Substitutions in a minibinder designed against 2'-deoxynucleoside 5'-phosphate N-hydrolase 1

The target was 2'-deoxynucleoside 5'-phosphate N-hydrolase 1 from the TACK group.

Target sequence: MAAKVYLAVPIIGGRDLESAREIAQVIECLGHQVISSWVLAPDPGWSLSAKDVYIRDTEAIKRCDILMAEVSVPSHGVGMEIMLAHVLNKRIFCLHRPFTNISRLILGMPGVEIVEYRSSTDLKEKLRHLL

Starting binder sequence: NMNYPKLSPEEIEALKKEIAETEKKLAAIMLYIAAQDPGAPPPPNPPTSEELRKLGGSPLNADAEKRRLRKRLIRLYRILDKQ

Computed backbone of the complex, before any changes:
């Protein structure tokens, strides 16, 4: 059964569009759908008001089956999205590159699934066993 | 599409060596950063004197160098992935 995946990645600082697209491709190759499509676009909604960003993102999190966050670099938005998903009892993956320090608040979250990945091939292999 | 180079067997071995060297540098930087916590035990493999000199003793320099090397390492992993 295909899952709706909210892919949460840093947008304001430390944006890595190539990594976001690689992760999305892995998710879709495994038979699931990325519903936060704006994180894959060059323009993620720069002209939207802050209120409209909040509504778009939080409403999509409510609809998702899985929140999958890239946590290699600090991001206020990703942290807030992870917490909202946790409160809503969503299944949560936190993905990170090797040689990164992950917030202890994330590491201590009950039920969070932490996945270290080197490349898209490595990520696909690891997620095949978890999804 | 983005064109990743196709490498000879010798170039693949050089790539693997650069990956290993970069990983070693990142491990040393992370130990250096961790050692700056006054409550932490000493790291088992402290940075060399040269590694410390390159970092200049500044947490900002160490963090910046960590980010630079991590970006490089991600690129190297991608090149290897496409072989």
């Amino acid at each position: 059964m295909a899952a709706k995946v909210y892919l949460a990645v840093p947008i304001i600082g430390g944006r890595d569009l190539e990594s976001a697209r690689e992760i999305a491709q892995v998710i879709e190759c495994l038979g699931h759908q990325v519903i936060s499509s704006w994180v894959l676009a060059p323009d993620p909604g720069w002209s939207l008001s802050a209120k409209d960003v909040y509504i778009r993102d939080t409403e999509a999190i409510k609809r998702c089956d899985i929140l999958m966050a890239e946590v290699s670099v600090p991001s206020h938005g990703v942290g807030m999205e992870i917490m909202l998903a946790h409160v809503l009892n969503k299944r949560i993956f936190c993905l990170h590159r090797p040689f990164t320090n992950i917030s202890r608040l994330i590491l201590g979250m009950p039920g969070v699934e932490i996945v270290e990945y080197r490349s898209s091939t490595d990520l696909k292999e690891k997620l095949r066993h978890l999804l | 599409n983005m064109n990743y180079p196709k490498l000879s067997p010798e170039e693949i071995e050089a790539l693997k060596k650069e990956i290993a060297e970069t990983e070693k540098k990142l491990a040393a930087i992370m130990l250096y950063i961790a050692a700056q916590d006054p409550g932490a035990p000493p790291p088992p493999n402290p940075p060399t004197s040269e590694e410390l000199r390159k970092l200049g003793g500044s947490p900002l320099n160490a963090d910046a160098e960590k980010r630079r090397l991590r970006k490089r390492l991600i690129r190297l992993y991608r090149i290897l992935d496409k072989q």

All structures and effects described here were predicted by computational modelling, and none was verified by measurement.

The predicted outcome of the first variant, K54A/I74Y, was a gain in binding over the starting design. Binder position 54, in helix 2, made no lasting contact with the target as either lysine or alanine. In helix 3, binder I74 had rested against target R97. The tyrosine kept that contact and added a hydrogen bond to the backbone of target P98, plausibly because its ring could lie along the arginine while carrying a hydroxyl that isoleucine lacks. Binder R70 also came to pack against target F99, while binder R78 lost its packing with target E18 and E22 and its hydrogen bond to target S19. The contacts pointed to I74Y, but this variant alone could not separate the substitutions. Both were carried forward as the working design.

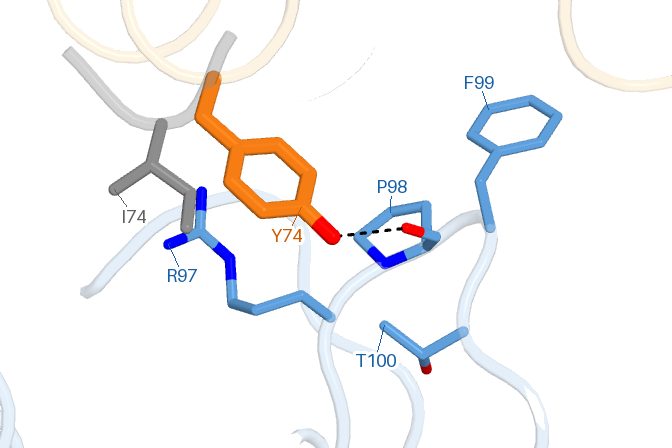
I74Y with target R97, P98, F99 and T100, showing the old side chain in gray, the new one in orange and target residues in blue. Here and below, any dashes link polar atoms that lie close in one sampled model; the text counts only contacts that most of the models share.

The computed verdict on E23S/A27I, in helix 1, was greatly reduced binding. Binder E23 had packed against target F99 and formed a salt bridge with target R118, while binder A27 only grazed F99. The variant adopted a different pose, with its S23 against target Q25 and its I27 against target R21 and L40. Loss of the charge pair, crowding of F99 by the branched isoleucine, or both may have displaced the binder. Neither substitution was kept.

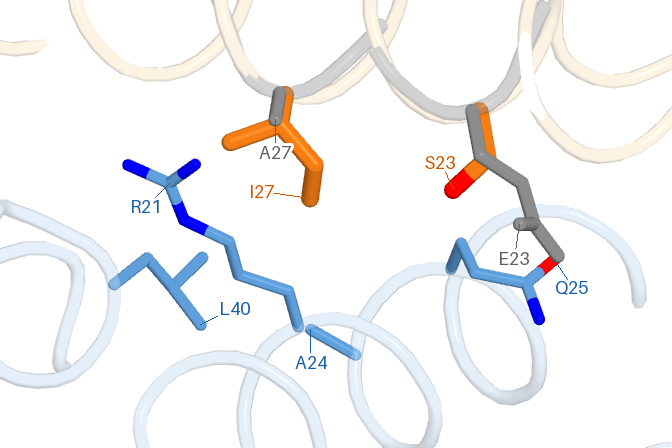
E23S/A27I with target R21, A24, Q25 and L40, the earlier binder superposed on the variant.

Once Y77Q was made in helix 3, the modelled interaction was severely undermined. Binder Y77 had lain against target P98 and R118. Glutamine still touched R118 and formed a hydrogen bond to target R97, but no longer covered the proline. Elsewhere, binder Y4 and R78 gained contacts with target E18, and R78 sat near the like charge of target R97. A flexible amide was probably a poor replacement for the broad aromatic surface that suits a proline ring, and the tyrosine was retained.

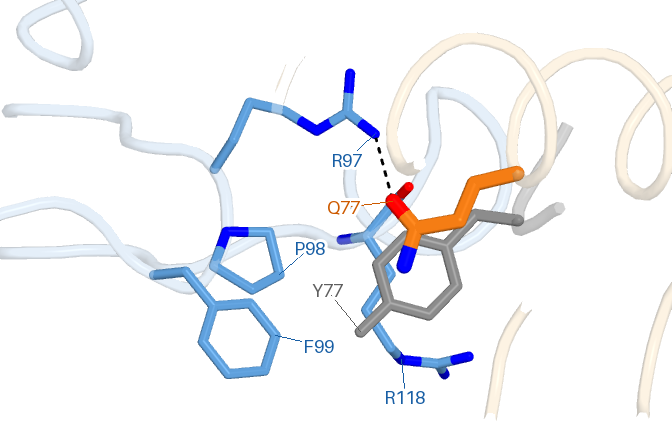
Y77Q with target R97, P98, F99 and R118.

N61Q was predicted to leave the stability of the complex essentially unchanged. Neither amide engaged the target from this binder loop position, so the extra methylene presumably had little to act on. The substitution was not adopted.

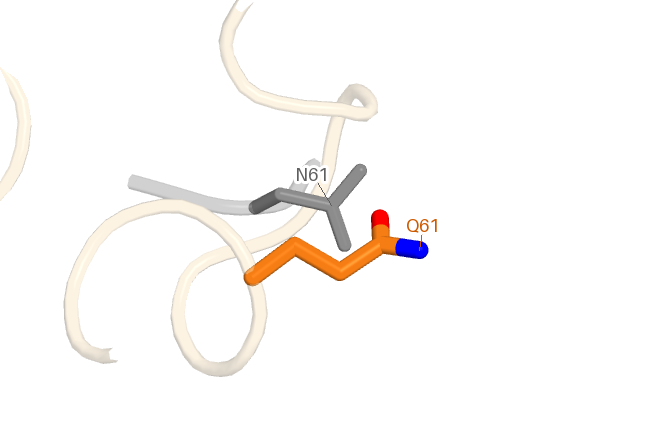
N61Q, with no target residue near enough to draw.

With L73F, predicted binding deteriorated sharply relative to the working design. Both leucine and phenylalanine at this helix 3 position packed against target F99. Binder Y77 gained a contact with target S119 and binder K82 a salt bridge with target E22, while binder R78 lay close to the positive target R97. These contacts did not readily explain so large a loss, although the bulkier ring may have fitted poorly in a space suited to leucine. Leucine was kept.

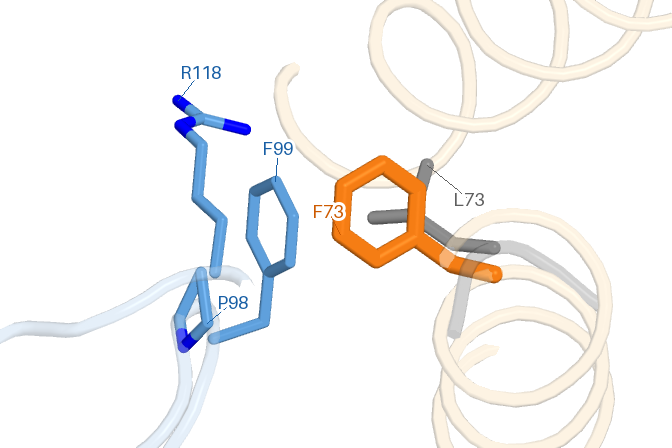
L73F with target P98, F99 and R118.

The computed outcome of E65Q was a gain in binding. This helix 3 residue had no persistent contact with the target before or after, so the contacts offered no explanation. Removing a negative charge might have altered longer-range electrostatics or the binder's own conformation. E65Q joined K54A/I74Y in the working design.

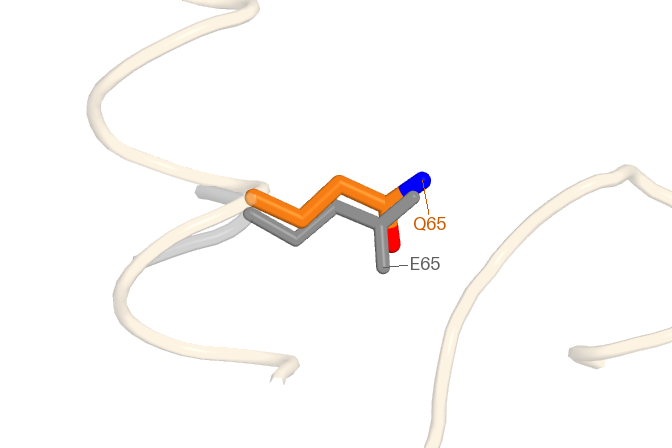
E65Q, with no target residue within drawing distance.

The predicted verdict on A54K, which restored the starting residue in helix 2, was unchanged binding. Neither side chain held a contact with the target. Because the lysine could return at no evident cost, the gain in the first variant was most likely due to I74Y. Alanine stayed in the working design.

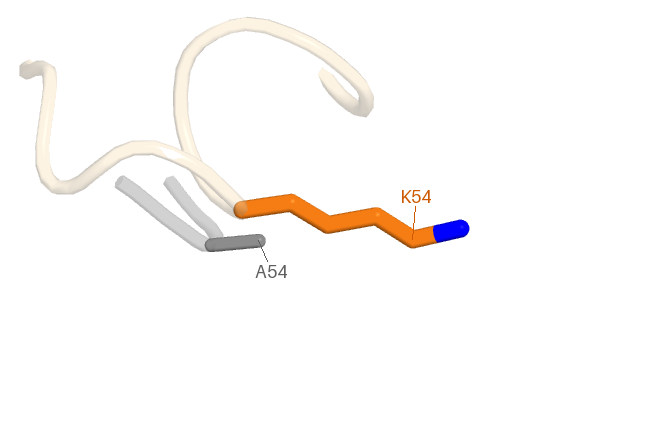
A54K, with no target residue close enough to show.

Once S58D was made, the modelled interaction was preserved much as in the working design. This binder loop residue stayed out of regular contact with the target. Binder P41 gained packing against target R104, but without discernible benefit, and the substitution was set aside.

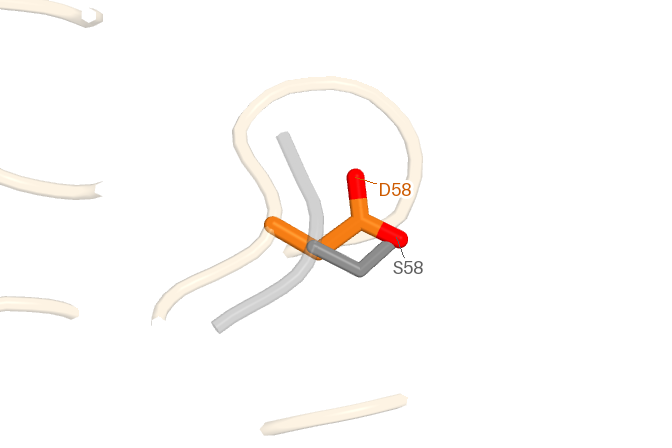
S58D, with no target residue near enough to draw.

N1S, at the binder's amino terminus, left the computed complex about as stable as before. Asparagine had made no sustained contact, and serine merely brushed target E18, probably too lightly to matter. The working design kept asparagine.

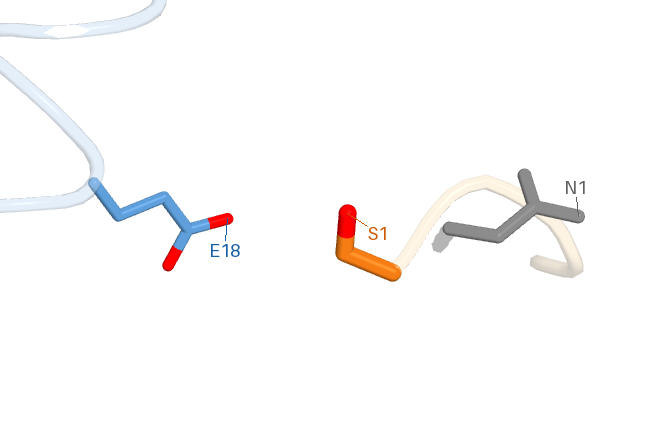
N1S with target E18, the earlier binder superposed on the variant.

With L73K/Y77L, expected binding deteriorated greatly relative to the working design. Binder L73 had packed against target F99, and binder Y77 against target P98 and R118. The variant could not be placed reliably on the target, so its contacts were unknown. A charge beside the target's phenylalanine and the loss of an aromatic ring were both plausible causes, but their effects could not be separated. The pair was rejected.

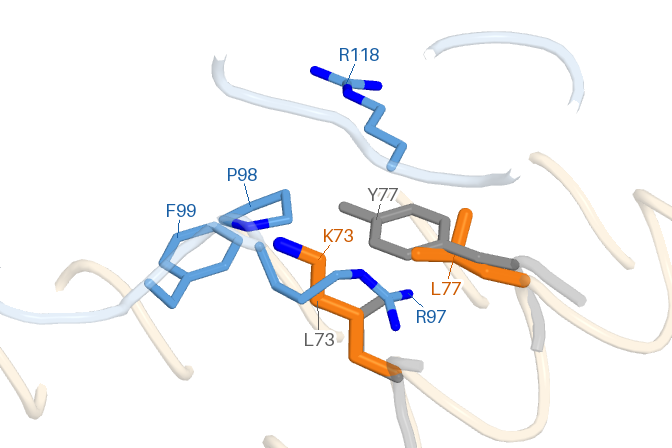
L73K/Y77L overlaid on the working design's pose, with target R97, P98, F99 and R118.

The predicted outcome of S8N was no real change in binding. Both residues are small and polar, and neither engaged the target from this loop ahead of binder helix 1. Serine was retained.

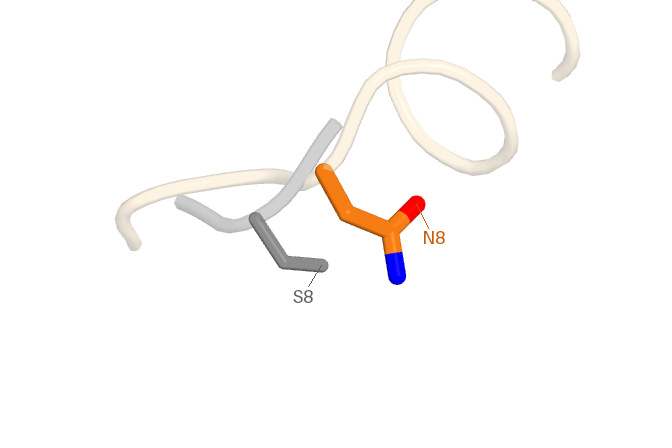
S8N, with no target residue within drawing distance.

The modelled verdict on L15T was likewise unchanged binding. This helix 1 position formed no stable contact with the target in either form. Threonine generally favors helices less than leucine does, but any such cost was not apparent. The substitution was not carried forward.

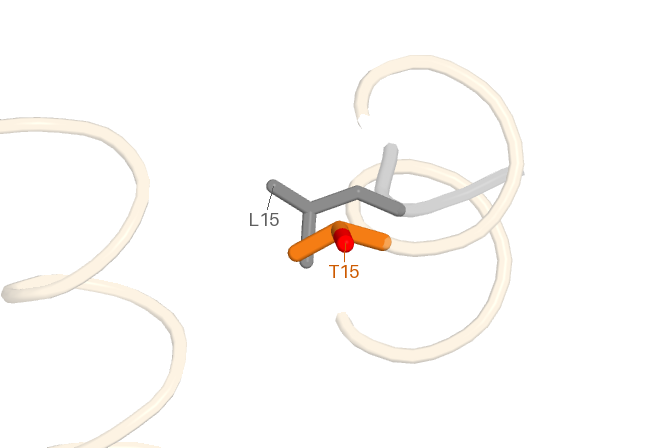
L15T, with no target residue close enough to show.

Once T22L/L31P was made in helix 1, the predicted interaction was badly undermined. Neither position contacted the target consistently before or after, so the contacts did not account for the loss. Proline lacks the backbone amide hydrogen that a helix needs, and it may have distorted the segment presenting binder L26 and M30 to target F99. A contribution from T22L could not be excluded, and both were discarded.

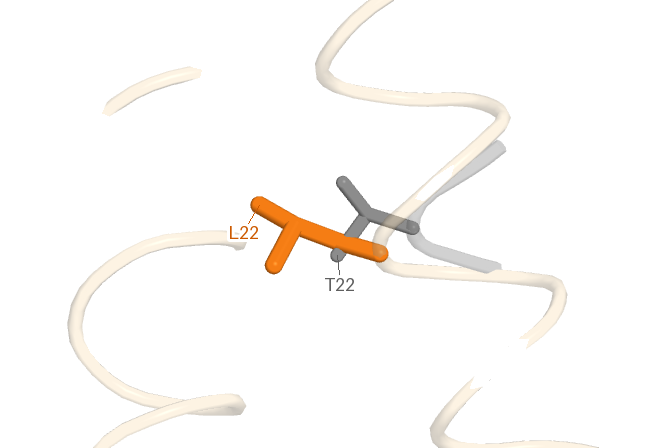
T22L from the T22L/L31P variant, with no target residue near enough to draw.

R70A/L73Q, in helix 3, was computed to destabilize the complex strongly. Binder R70 had packed against target F99 and hydrogen-bonded to its backbone, whereas alanine scarcely reached it. Glutamine at binder position 73 lost the leucine's contact with the same phenylalanine. Binder Y74 and Y77 also let go of target P98, although binder R78 gained packing with target E18. Together the substitutions appeared to loosen the hold on this target loop, and neither was kept.

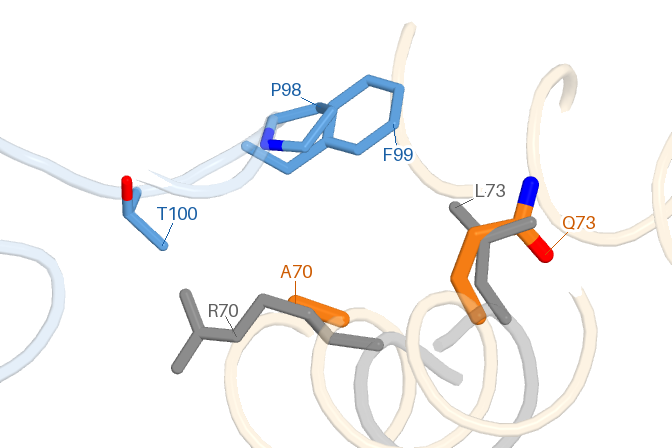
R70A/L73Q with target P98, F99 and T100.

With R70K/Y77Q, predicted binding fell far below that of the working design. No dependable binding pose emerged, so the fate of the contacts with target P98, F99 and R118 could not be read. Lysine keeps the charge of arginine but lacks its flat guanidinium group. Since Y77Q alone had already been very damaging, however, the variant did not show whether lysine was tolerated at binder position 70. The working design stood.

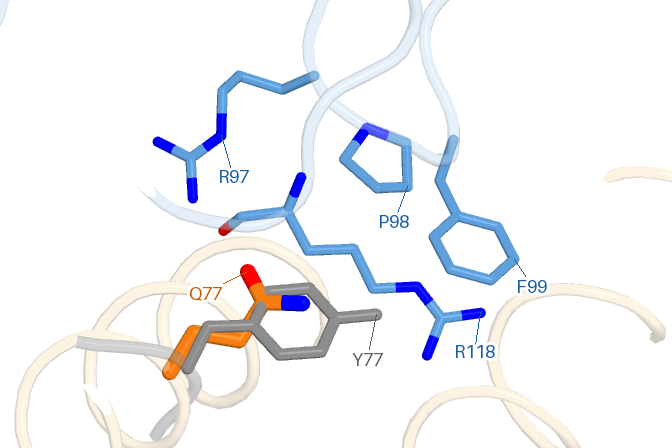
Y77Q from the R70K/Y77Q variant, overlaid on the working design's pose, with target R97, P98, F99 and R118.

The computed outcome of R78K, in helix 3, was no real change in binding. Binder R78 had formed salt bridges with target E18 and E22 while lying near the like-charged target R97. Lysine kept the salt bridges without that close approach, suggesting that either long, positive side chain could serve this acidic patch. Arginine remained in place.

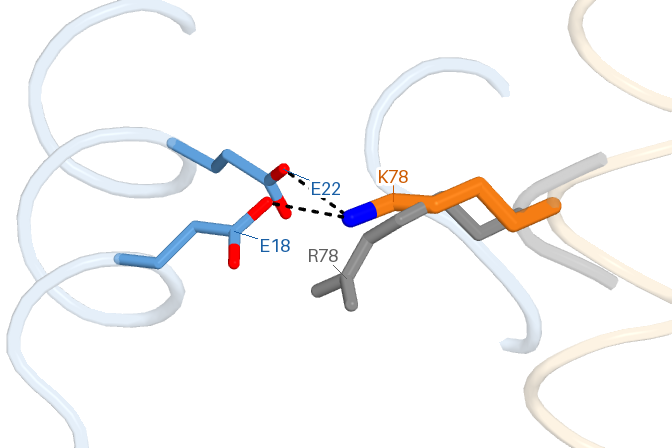
R78K with target E18 and E22.

The predicted verdict on M30Y/R78N was reduced binding. In helix 1, binder M30 had packed against target F99 and T100. Tyrosine hydrogen-bonded to their backbones and lay against target F99 and N101. Asparagine at binder position 78 gave up the salt bridges with target E18 and E22 and only skimmed target R118, S119 and S120. Binder D81 gained a salt bridge with target R118 but lost a hydrogen bond to target T121, and binder Y77 came away from target P98. The lost charge pairs and packing may have outweighed the new bonds, although neither substitution was tested alone. Both were dropped.

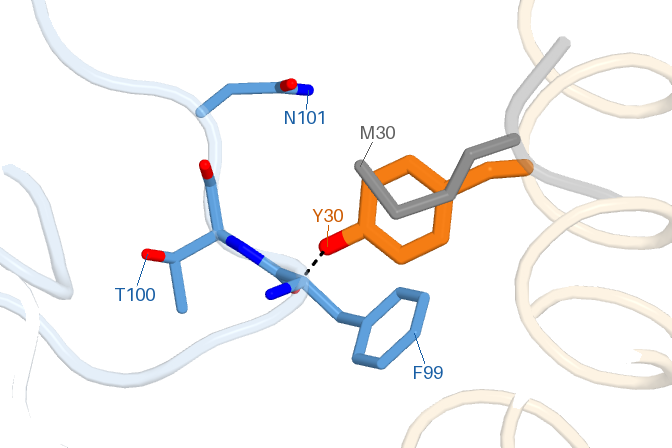
M30Y from the M30Y/R78N variant, with target F99, T100 and N101.

Once Y77Q was made again on its own, now in the working design carrying E65Q, the modelled interaction was severely weakened. As before, glutamine hydrogen-bonded to target R97 and touched target R118 but left target P98. A hydrogen bond from binder Y4 to target E18 and a salt bridge from binder K82 to target E22 did not compensate. This supported the inference that the tyrosine's packing mattered, and the substitution was rejected.

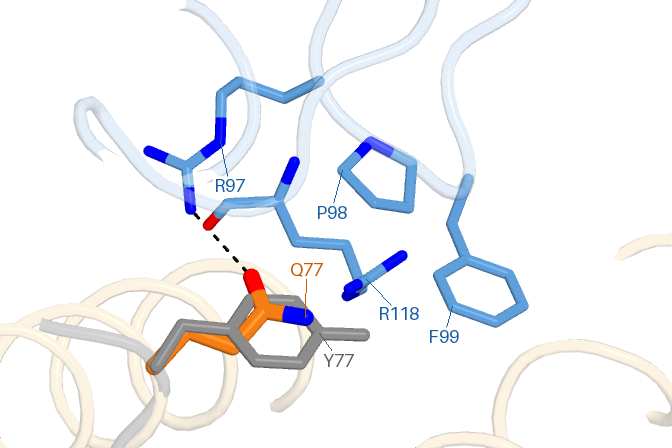
Y77Q with target R97, P98, F99 and R118.

The best design overall was K54A/E65Q/I74Y, which was predicted to bind better than the starting design and had a confidently modelled interface.

Final binder sequence: NMNYPKLSPEEIEALKKEIAETEKKLAAIMLYIAAQDPGAPPPPNPPTSEELRALGGSPLNADAQKRRLRKRLYRLYRILDKQ

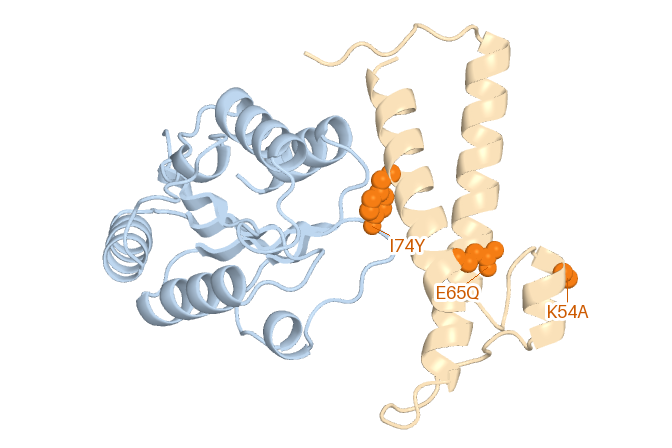
The whole final complex, with the target in pale blue, the binder in pale orange and side chains that differ from the start as orange spheres.

Taken together, the predictions favored a binder that wrapped the target loop from R97 to T100. Target F99 was met by the aliphatic side chains of binder L26, M30 and L73, by binder R70, which also hydrogen-bonded to its backbone, and by binder E23, which also paired with target R118. Tyrosine was favored at binder position 74, where it reached the backbone of target P98, and at 77, where it covered target P98 and R118. At the margins, arginine or lysine at binder position 78 matched target E18 and E22, and binder D81, which was never varied, hydrogen-bonded to target S119, S120 and T121. Most single substitutions outside the interface were neutral, apart from the unexplained preference for glutamine at binder position 65.

The predictions argued most directly against phenylalanine at binder position 73 and glutamine at 77. On the less specific evidence of paired substitutions, they also disfavored a polar or charged residue at binder position 73, shortening binder E23 or R70, enlarging binder A27, removing the charge at 78 alongside a tyrosine at 30, and placing a proline within helix 1.